# Reading a minibinder interface through its mutations

A methionine sits on a helix of the target, with the binder's side chains gathered around it. The target is a stress-response A/B barrel domain-containing protein from Paracoccaceae, and its partner is an 85-residue minibinder. All structures and binding effects here come from computation, not measurement.

Target sequence: MLLKHCVFLNFKSDVSDDEKEAIMEGLASLVDVVDGVLDMSFGSNLDFENKTPEFDYGFVVTFRDRNAHLAYEMHKTHVEMGGRLVDACVGDYEGITVFDLEV

Starting binder: NSEKELERIIEESIVVLLQSSFGISKEKAENLLEDGIMEVLKAHGVKFDFDPEEIDPEAIMFNIFKQAQDNPKLKEAIRARIKAQ

The two are predicted to dock like this:
């Protein structure tokens, strides 16, 4: 069993591509740092089926287990990058949609 | 002393929890702590019975995060306090 932490959002129109990349690469850096954070992918929502116009971006983090997810959440880098992410999103915290999937 | 050090680590852990899990600034999180959010946590069953002679800040923070994750009513109460601020 693994966990997929799937995060979907809509960046504010004034957020630069450099800031988006800095946030995503900052979060992705935890793969090399936190035991049990196995992988992270991120990118634009291409919305091939025209079903999710409210989200323009997303990322997925793969965890070995719940303890890895908790360690990720409490890590100082996650706190910093998470705060920058919230500030960068339309709707701030409430504009971010999260699914946590057992796979 | 060890009890004061423990209290500081618990308070720091709550600030980090509020920042990370509720998406607010450190300043807003510290204001909530000053305004008594600790009593909201206790009222919802969060336990702070750590041993002051065996202080492990990372383990304490991990424990607090886990208790909050396990408590959707607490999360709802915290969100309500954030909106009232």
């Amino acid at each position: 069993m693994l966990l997929k932490h799937c995060v979907f959002l809509n960046f504010k129109s004034d957020v630069s591509d450099d800031e988006k990349e800095a946030i995503m690469e900052g979060l992705a850096s935890l793969v090399d740092v936190v035991d049990g954070v196995l992988d992270m992918s991120f990118g634009s929502n291409l919305d091939f089926e025209n079903k999710t116009p409210e989200f323009d971006y997303g990322f997925v983090v793969t965890f070995r287990d719940r303890n890895a997810h908790l360690a990720y959440e409490m890590h100082k880098t996650h706190v910093e990058m998470g705060g920058r992410l919230v500030d960068a999103c339309v709707g701030d915290y409430e504009g971010i949609t999260v699914f946590d999937l057992e796979v | 002393n060890s009890e004061k050090e423990l209290e500081r680590i618990i308070e720091e852990s709550i600030v980090v929890l509020l920042q990370s899990s509720f998406g607010i600034s450190k300043e807003k999180a510290e204001n909530l702590l000053e305004d008594g959010i600790m009593e909201v946590l206790k009222a919802h069953g969060v336990k702070f019975d750590f041993d002051p002679e065996e202080i492990d800040p990372e383990a304490i923070m991990f424990n607090i995060f886990k208790q909050a994750q396990d408590n959707p009513k607490l999360k709802e109460a915290i969100r309500a306090r954030i909106k009232a601020q």

Each step mutates the parent sequence, meaning the best binder so far, and is judged against it.

## 1. Glycine 23 to isoleucine

Q: The binder's Gly23 lies in a loop, grazing target Val86 and Tyr93. Is glycine 23 to isoleucine harmful or helpful?

A: Very harmful, the prediction suggests. Ile23 reaches target Ile96, but among other shifts, binder Ser21 loses its backbone hydrogen bond to target Tyr93. The loop may need glycine's small size or flexibility, and Gly23 stays.

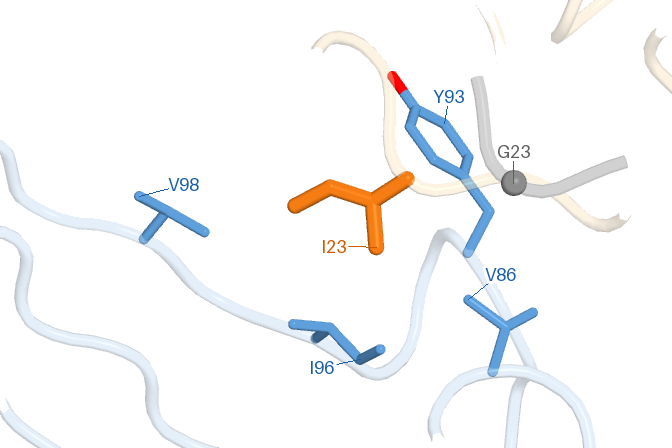
Glycine 23 to isoleucine, with the old residue gray, the new one orange, and target Val86, Tyr93, Ile96 and Val98 blue. Only one of the repeated predictions is pictured each time, with dashes for its possible hydrogen bonds; the text follows the consensus of the predictions, so the two can differ.

## 2. Glutamate 58 to valine, methionine 61 to tyrosine

Q: Glu58 and Met61, on binder helix 4, both rest against target Met74. Do glutamate 58 to valine and methionine 61 to tyrosine make this a better binder?

A: No, a far worse one in the prediction. No reliable pose emerges to explain why, and neither mutation can be blamed alone. Both are dropped.

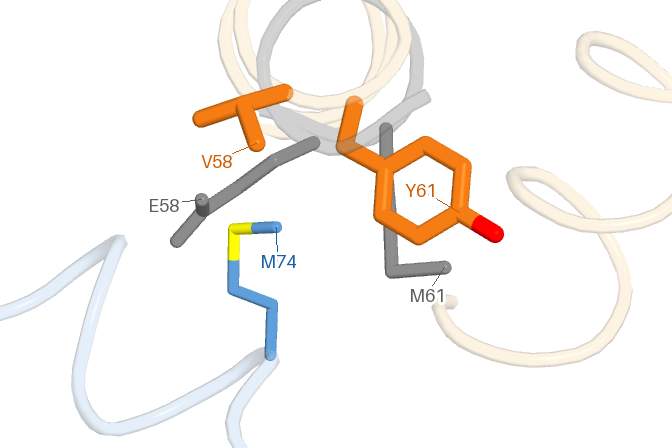
Glutamate 58 to valine and methionine 61 to tyrosine, with target Met74.

## 3. Glycine 23 to phenylalanine

Q: Glycine 23 to phenylalanine puts a ring where the loop skims target Val86 and Tyr93. Which word fits this variant's predicted binding: stronger or weaker?

A: Much weaker. Phe23 packs against both residues, yet the backbone bond from binder Ser21 to target Tyr93 disappears again. As with isoleucine, bulk probably distorts the loop, so glycine remains.

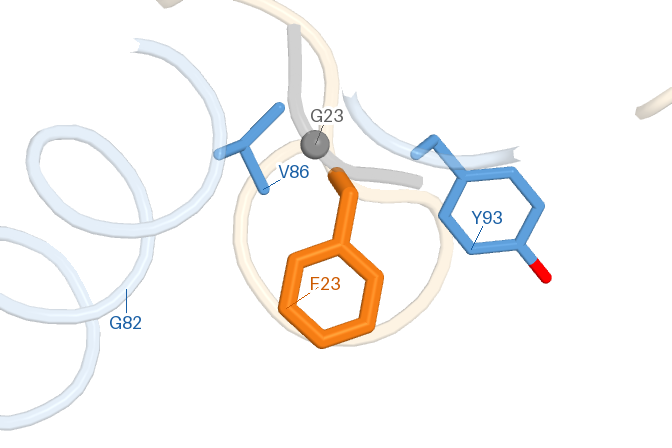
Glycine 23 to phenylalanine, with target Gly82, Val86 and Tyr93.

## 4. Glutamine 19 to threonine

Q: Gln19, on binder helix 1, leans on target Val79. What does glutamine 19 to threonine do to the interaction?

A: It greatly loosens the modelled interaction. Thr19 only brushes target Val79, suggesting that this short, branched side chain cannot reproduce glutamine's fit. The parent sequence stands.

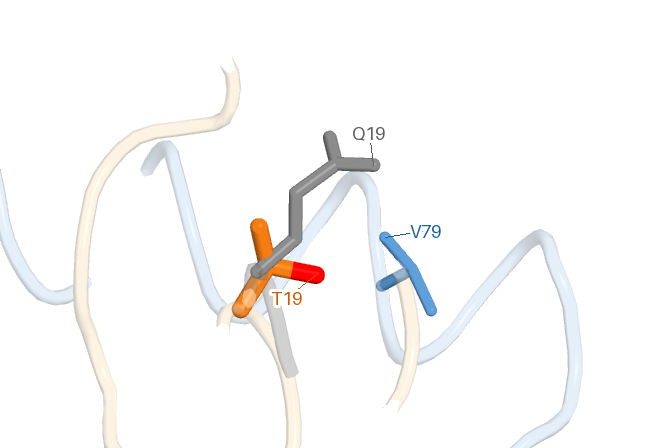
Glutamine 19 to threonine, with target Val79.

## 5. Glutamine 69 to histidine

Q: Gln69, on binder helix 4, hydrogen-bonds to target Arg66 and His69. What binding outcome is expected from glutamine 69 to histidine?

A: Likely comparable to the parent sequence. The new histidine lies against target Leu70 and hydrogen-bonds to target Glu73, perhaps an even trade for the old contacts. It is not adopted.

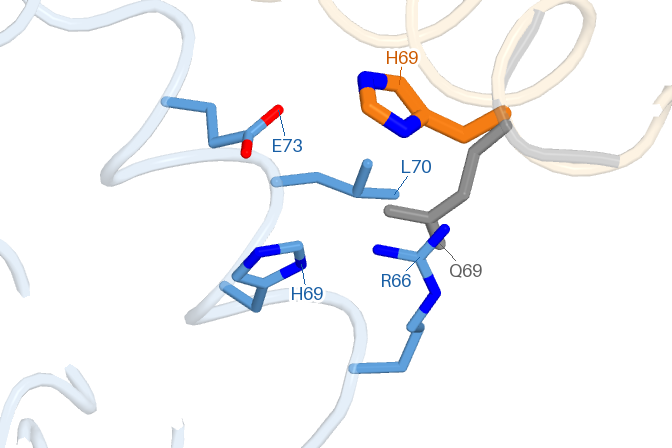
Glutamine 69 to histidine, with target Arg66, His69, Leu70 and Glu73.

## 6. Lysine 66 to arginine

Q: Lys66, on binder helix 4, touches target Leu70 and Arg66, despite sharing the latter's positive charge. Is lysine 66 to arginine harmful or helpful?

A: Neither, going by the prediction. The arginine keeps touching target Leu70 and hydrogen-bonds to target Asn67, but the like charges remain close, which may limit any benefit. Lysine stays.

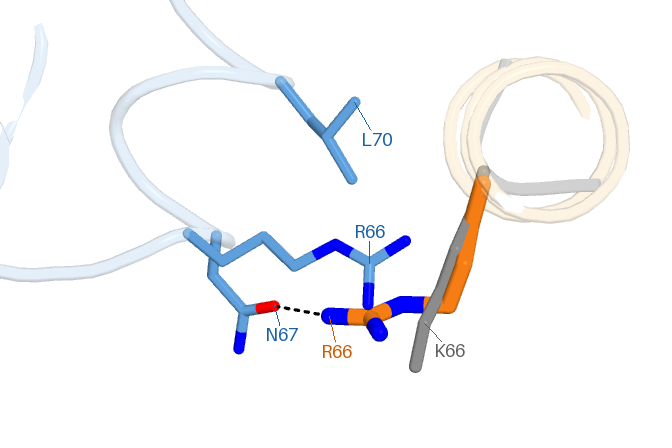
Lysine 66 to arginine, with target Arg66, Asn67 and Leu70.

## 7. Phenylalanine 65 to tyrosine

Q: Phe65, on binder helix 4, lies across target Glu73 and Met74. Does phenylalanine 65 to tyrosine make this a better binder?

A: No, it is predicted to be far worse and is discarded. Tyrosine adds only a hydroxyl, which might be hard to accommodate here, but there is no trustworthy pose to check that idea against.

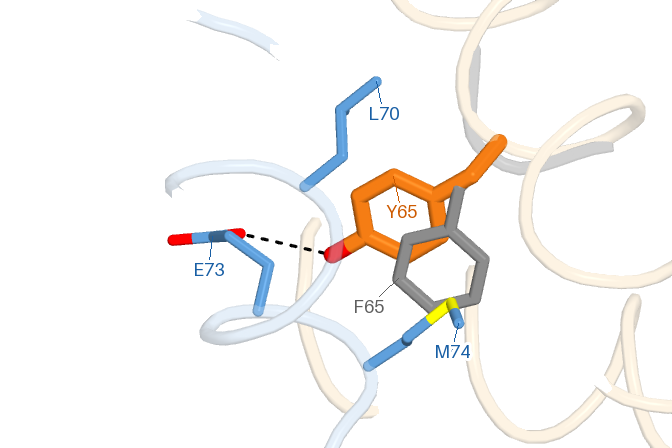
Phenylalanine 65 to tyrosine, with target Leu70, Glu73 and Met74.

## 8. Phenylalanine 62 to methionine

Q: Phe62, on binder helix 4, contacts target Asn67, Leu70 and Met74. Is predicted binding stronger or weaker after phenylalanine 62 to methionine?

A: Stronger. Met62 keeps those contacts and adds target Ala71, probably because a flexible chain follows the helix surface better than a rigid ring. Elsewhere, binder Gln69 switches a hydrogen bond from target His69 to Glu73, and binder Arg79 gains a salt bridge to target Glu94. Met62 joins the parent sequence.

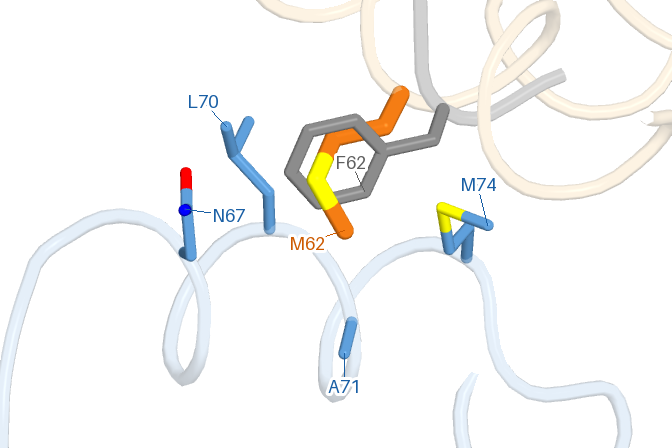
Phenylalanine 62 to methionine, with target Asn67, Leu70, Ala71 and Met74.

## 9. Phenylalanine 22 to tyrosine

Q: Phe22, on binder helix 1, makes glancing contact with target Tyr93. What is the expected binding outcome of phenylalanine 22 to tyrosine?

A: Likely impaired relative to the parent sequence. Tyr22 engages target Tyr93 no better, and binder Arg79 loses its bridge to target Glu94. The hydroxyl seems to offer nothing in return, so Phe22 stays.

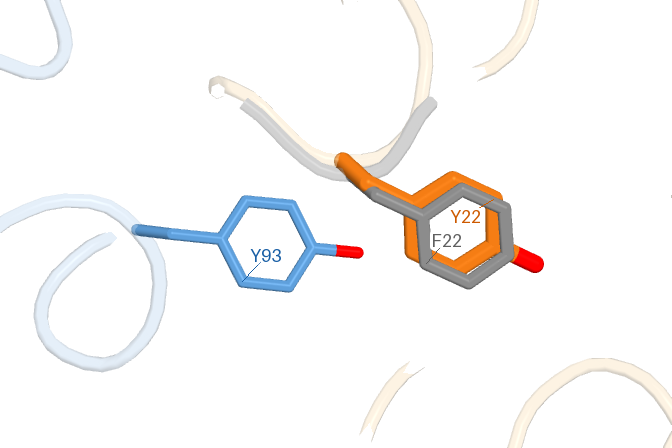
Phenylalanine 22 to tyrosine, with target Tyr93.

## 10. Glutamine 69 to glutamate, lysine 75 to methionine

Q: Binder Gln69 now hydrogen-bonds to target Arg66 and Glu73, while Lys75, on binder helix 5, just reaches target Tyr93. How is binding expected to fare with glutamine 69 to glutamate and lysine 75 to methionine?

A: Likely improved relative to the parent sequence. Glu69 forms a salt bridge with target Arg66, though it sits near the negative target Glu73, and Met75 has no lasting target contact. Binder Phe22 settles against target Tyr93 and binder Lys83 pairs with target Glu94, while binder Ser21 gives up its backbone bond.

The new charge pairs plausibly help, but the two mutations cannot be credited separately. Both are carried forward.

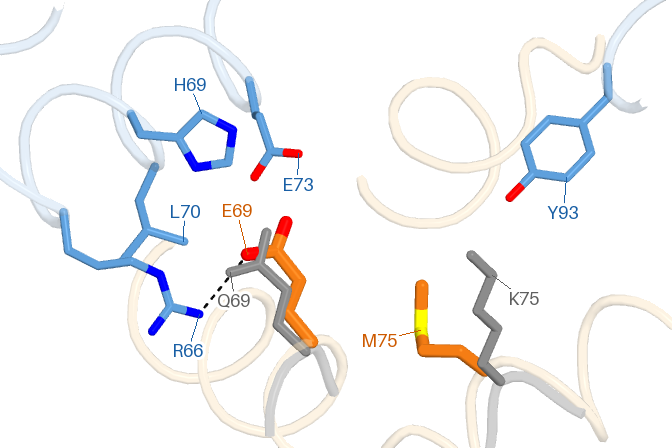
Glutamine 69 to glutamate and lysine 75 to methionine, with target Arg66, His69, Leu70, Glu73 and Tyr93.

## 11. Glutamate 69 to lysine

Q: Binder Glu69 is attracted by target Arg66 and repelled by target Glu73. Is glutamate 69 to lysine harmful or helpful?

A: Harmful, according to the prediction. Lys69 bridges to target Glu73 and gives up target Arg66. The arginine appears to be the more valuable partner, perhaps because binder Lys66 already puts positive charge beside it. Glu69 is retained.

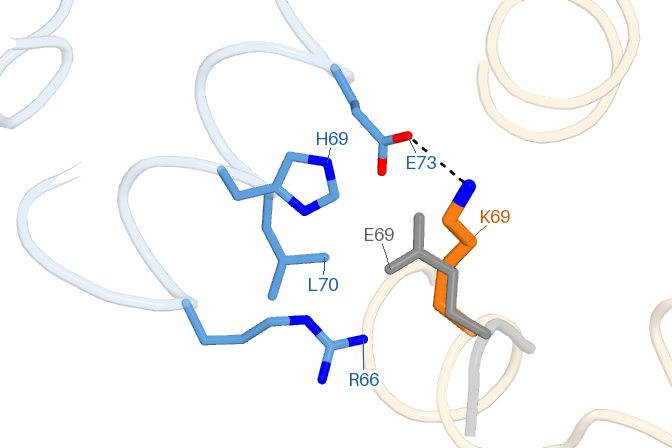
Glutamate 69 to lysine, with target Arg66, His69, Leu70 and Glu73.

## 12. Phenylalanine 65 to asparagine

Q: The ring of binder Phe65 still covers target Glu73 and Met74. Does phenylalanine 65 to asparagine make a better binder?

A: No, a much worse one, as computed. Asn65 merely grazes target Leu70, and binder Ser20 loses its hydrogen bonds to target Glu73 and His78. New contacts, such as binder Val16 against target Met74, do not compensate. The ring stays, and may help seat helix 1 as well as its own helix.

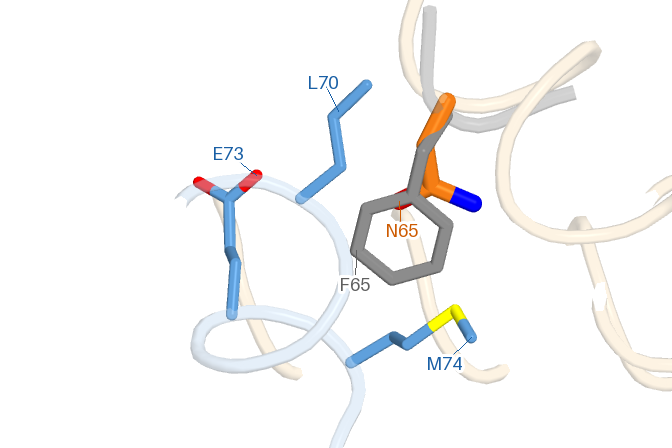
Phenylalanine 65 to asparagine, with target Leu70, Glu73 and Met74.

## 13. Serine 20 to asparagine

Q: Ser20, on binder helix 1, hydrogen-bonds to target His78 and the backbone of target Glu73. Pick the word for predicted binding after serine 20 to asparagine: stronger or weaker?

A: Weaker, by a wide margin. Asn20 still bonds to both residues, but the bond to the target backbone is gone, and binder Arg79 comes off target Tyr93. Keeping the same partners apparently matters less than keeping the geometry. Serine remains.

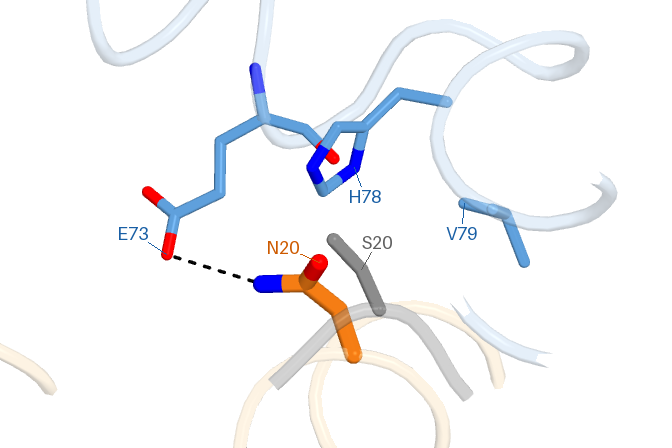
Serine 20 to asparagine, with target Glu73, His78 and Val79.

## 14. Serine 20 to histidine

Q: Serine 20 to histidine replaces the same link to target Glu73 and His78. What does it do to the interaction?

A: It loosens the predicted interaction sharply. His20 touches and hydrogen-bonds to target Glu73 but loses target His78, and several binder contacts with target Tyr93 and Glu94 vanish. Both replacements suggest a space sized for serine, which is kept.

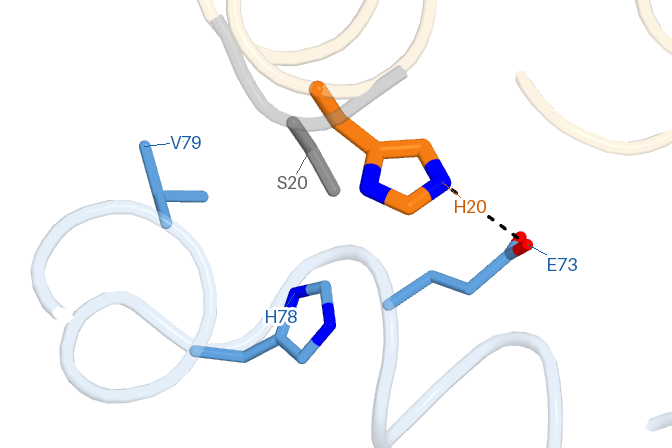
Serine 20 to histidine, with target Glu73, His78 and Val79.

## 15. Phenylalanine 22 to tyrosine

Q: In the current parent sequence, binder Phe22 rests fully against target Tyr93. What binding outcome is expected from phenylalanine 22 to tyrosine in this setting?

A: Likely impaired, as before. Tyr22 hardly meets target Tyr93, binder Arg79 also leaves that ring, and binder Lys83 loses its bridge to target Glu94. The hydroxyl probably unsettles this whole patch, so the mutation is dropped.

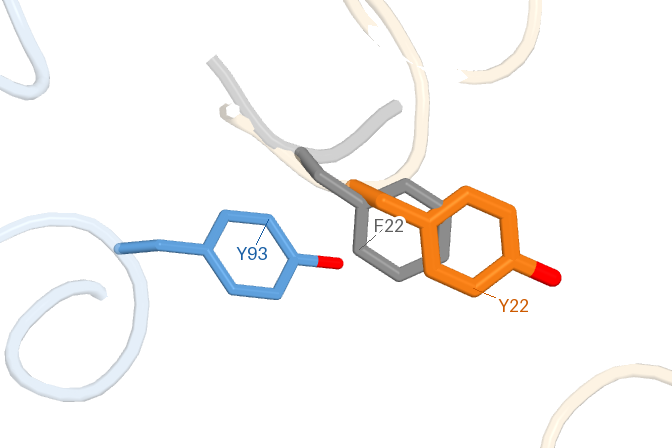
Phenylalanine 22 to tyrosine, with target Tyr93.

## 16. Arginine 79 to leucine

Q: Arg79, on binder helix 5, lies against target Tyr93 and forms a salt bridge with target Glu94. Is arginine 79 to leucine harmful or helpful?

A: Helpful, the prediction suggests. Leu79 gives up the bridge but packs against both residues, and binder Lys66 regains contact with target Arg66. Nonpolar packing may be worth more here than charge, since binder Lys83 already pairs with target Glu94. Leu79 enters the parent sequence.

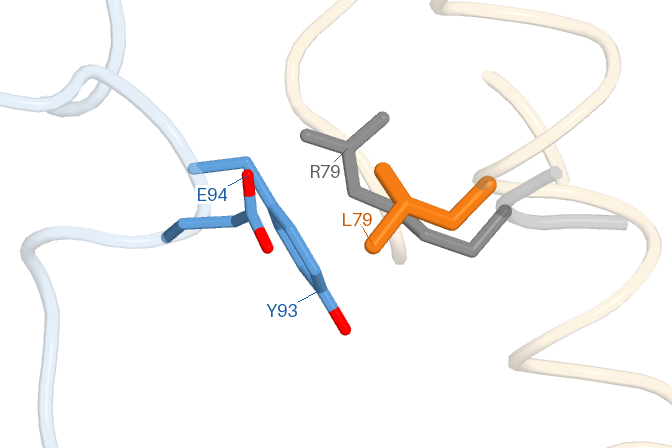
Arginine 79 to leucine, with target Tyr93 and Glu94.

## 17. Phenylalanine 65 to tyrosine, alanine 80 to glutamate

Q: Binder Phe65 sits on target Glu73 and Met74, whereas Ala80, on binder helix 5, has no consistent target contact. Do phenylalanine 65 to tyrosine and alanine 80 to glutamate make a better binder?

A: No, the prediction is a far worse one. Tyr65 keeps the ring's contacts and adds target Leu70, Glu80 finds no steady partner, and binder Lys66 stops packing against target Arg66. These contacts hardly explain so large a drop. Step 7 casts suspicion on the tyrosine, though Glu80 may contribute. Neither is kept.

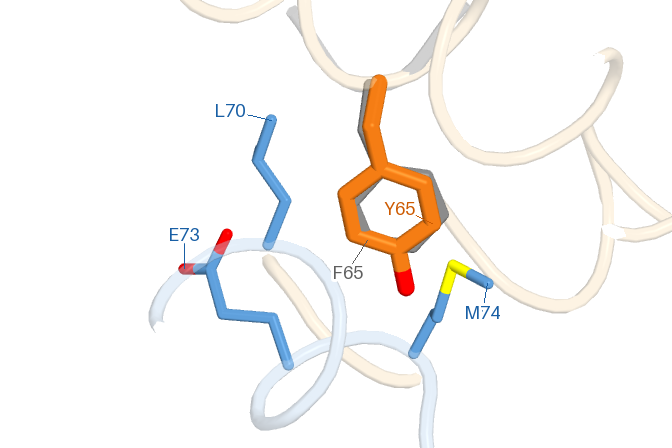
Phenylalanine 65 to tyrosine, with target Leu70, Glu73 and Met74.

## 18. Glutamine 19 to phenylalanine

Q: Binder Gln19 touches the nonpolar target Val79. Is predicted binding stronger or weaker with glutamine 19 to phenylalanine?

A: Far weaker, and the complex cannot be placed with confidence. With threonine also faring badly, a reasonable guess is that the position suits a long, slender side chain. Gln19 stays.

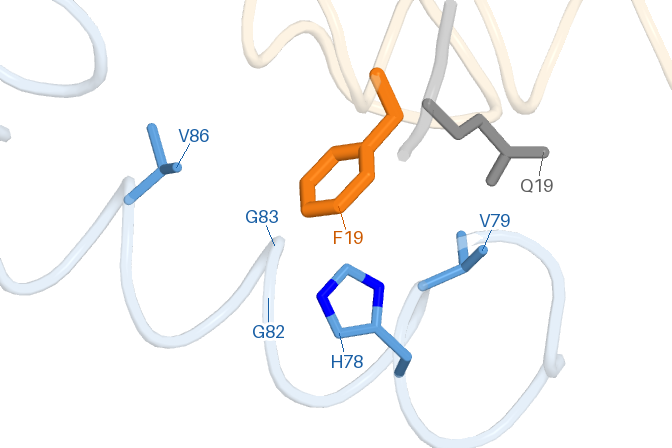
Glutamine 19 to phenylalanine, with target His78, Val79, Gly82, Gly83 and Val86.

## 19. Leucine 79 to phenylalanine

Q: Binder Leu79 nestles against target Tyr93 and Glu94. What does leucine 79 to phenylalanine do to the interaction?

A: Nothing notable; the modelled interaction holds. Phe79 touches the same residues, although binder Lys83 loses its bridge to target Glu94. Either nonpolar side chain seems to serve, and leucine remains.

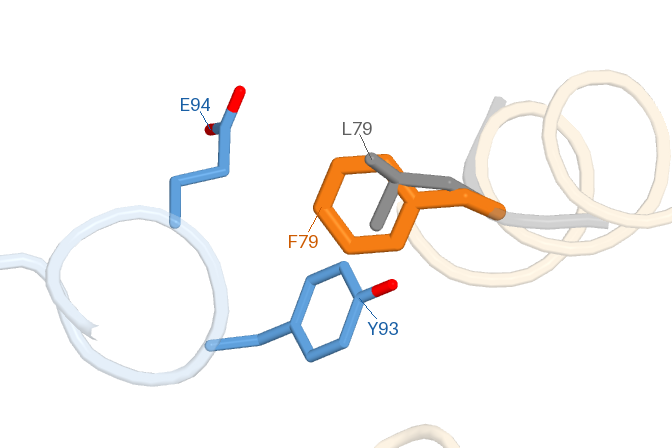
Leucine 79 to phenylalanine, with target Tyr93 and Glu94.

## What this target wants from a binder

The best design comes from step 16 and is predicted to bind far better than the start. It carries phenylalanine 62 to methionine, glutamine 69 to glutamate, lysine 75 to methionine and arginine 79 to leucine.

Final binder: NSEKELERIIEESIVVLLQSSFGISKEKAENLLEDGIMEVLKAHGVKFDFDPEEIDPEAIMMNIFKQAEDNPKLMEAILARIKAQ

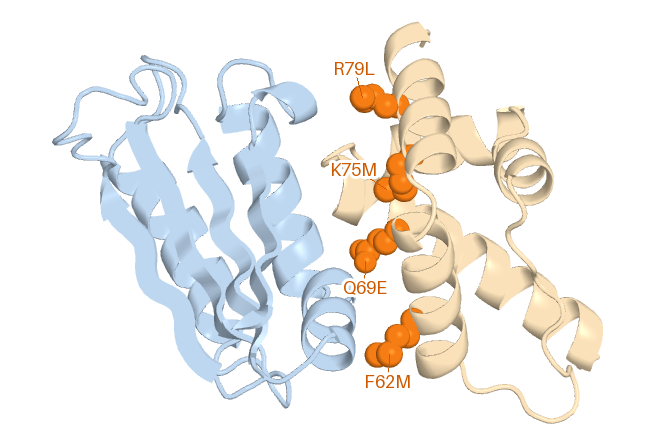
The whole final complex, with the target pale blue, the binder pale orange and side chains that differ from the start as orange spheres.

Around target Met74, the predictions favor a nonpolar cluster on binder helix 4: Met61, a flexible Met62 and the plain ring of Phe65. Beside target Arg66 they favor negative charge, supplied by binder Glu69 and Asp70, although the gain with Glu69 comes together with Met75. Binder position 66 accepts lysine or arginine.

On binder helix 1, they favor a close fit, with Gln19 against target Val79, a small Ser20 bonding to target His78 and the Glu73 backbone, and Gly23 in the following loop. Target Tyr93 is best served by nonpolar neighbors, binder Phe22 and leucine or phenylalanine at 79, while binder Lys83 pairs with target Glu94.

The predictions argue against bulk at binder positions 20 and 23, threonine or phenylalanine at 19, tyrosine at 22 or 65, asparagine at 65, lysine at 69, and the combination of Val58 with Tyr61.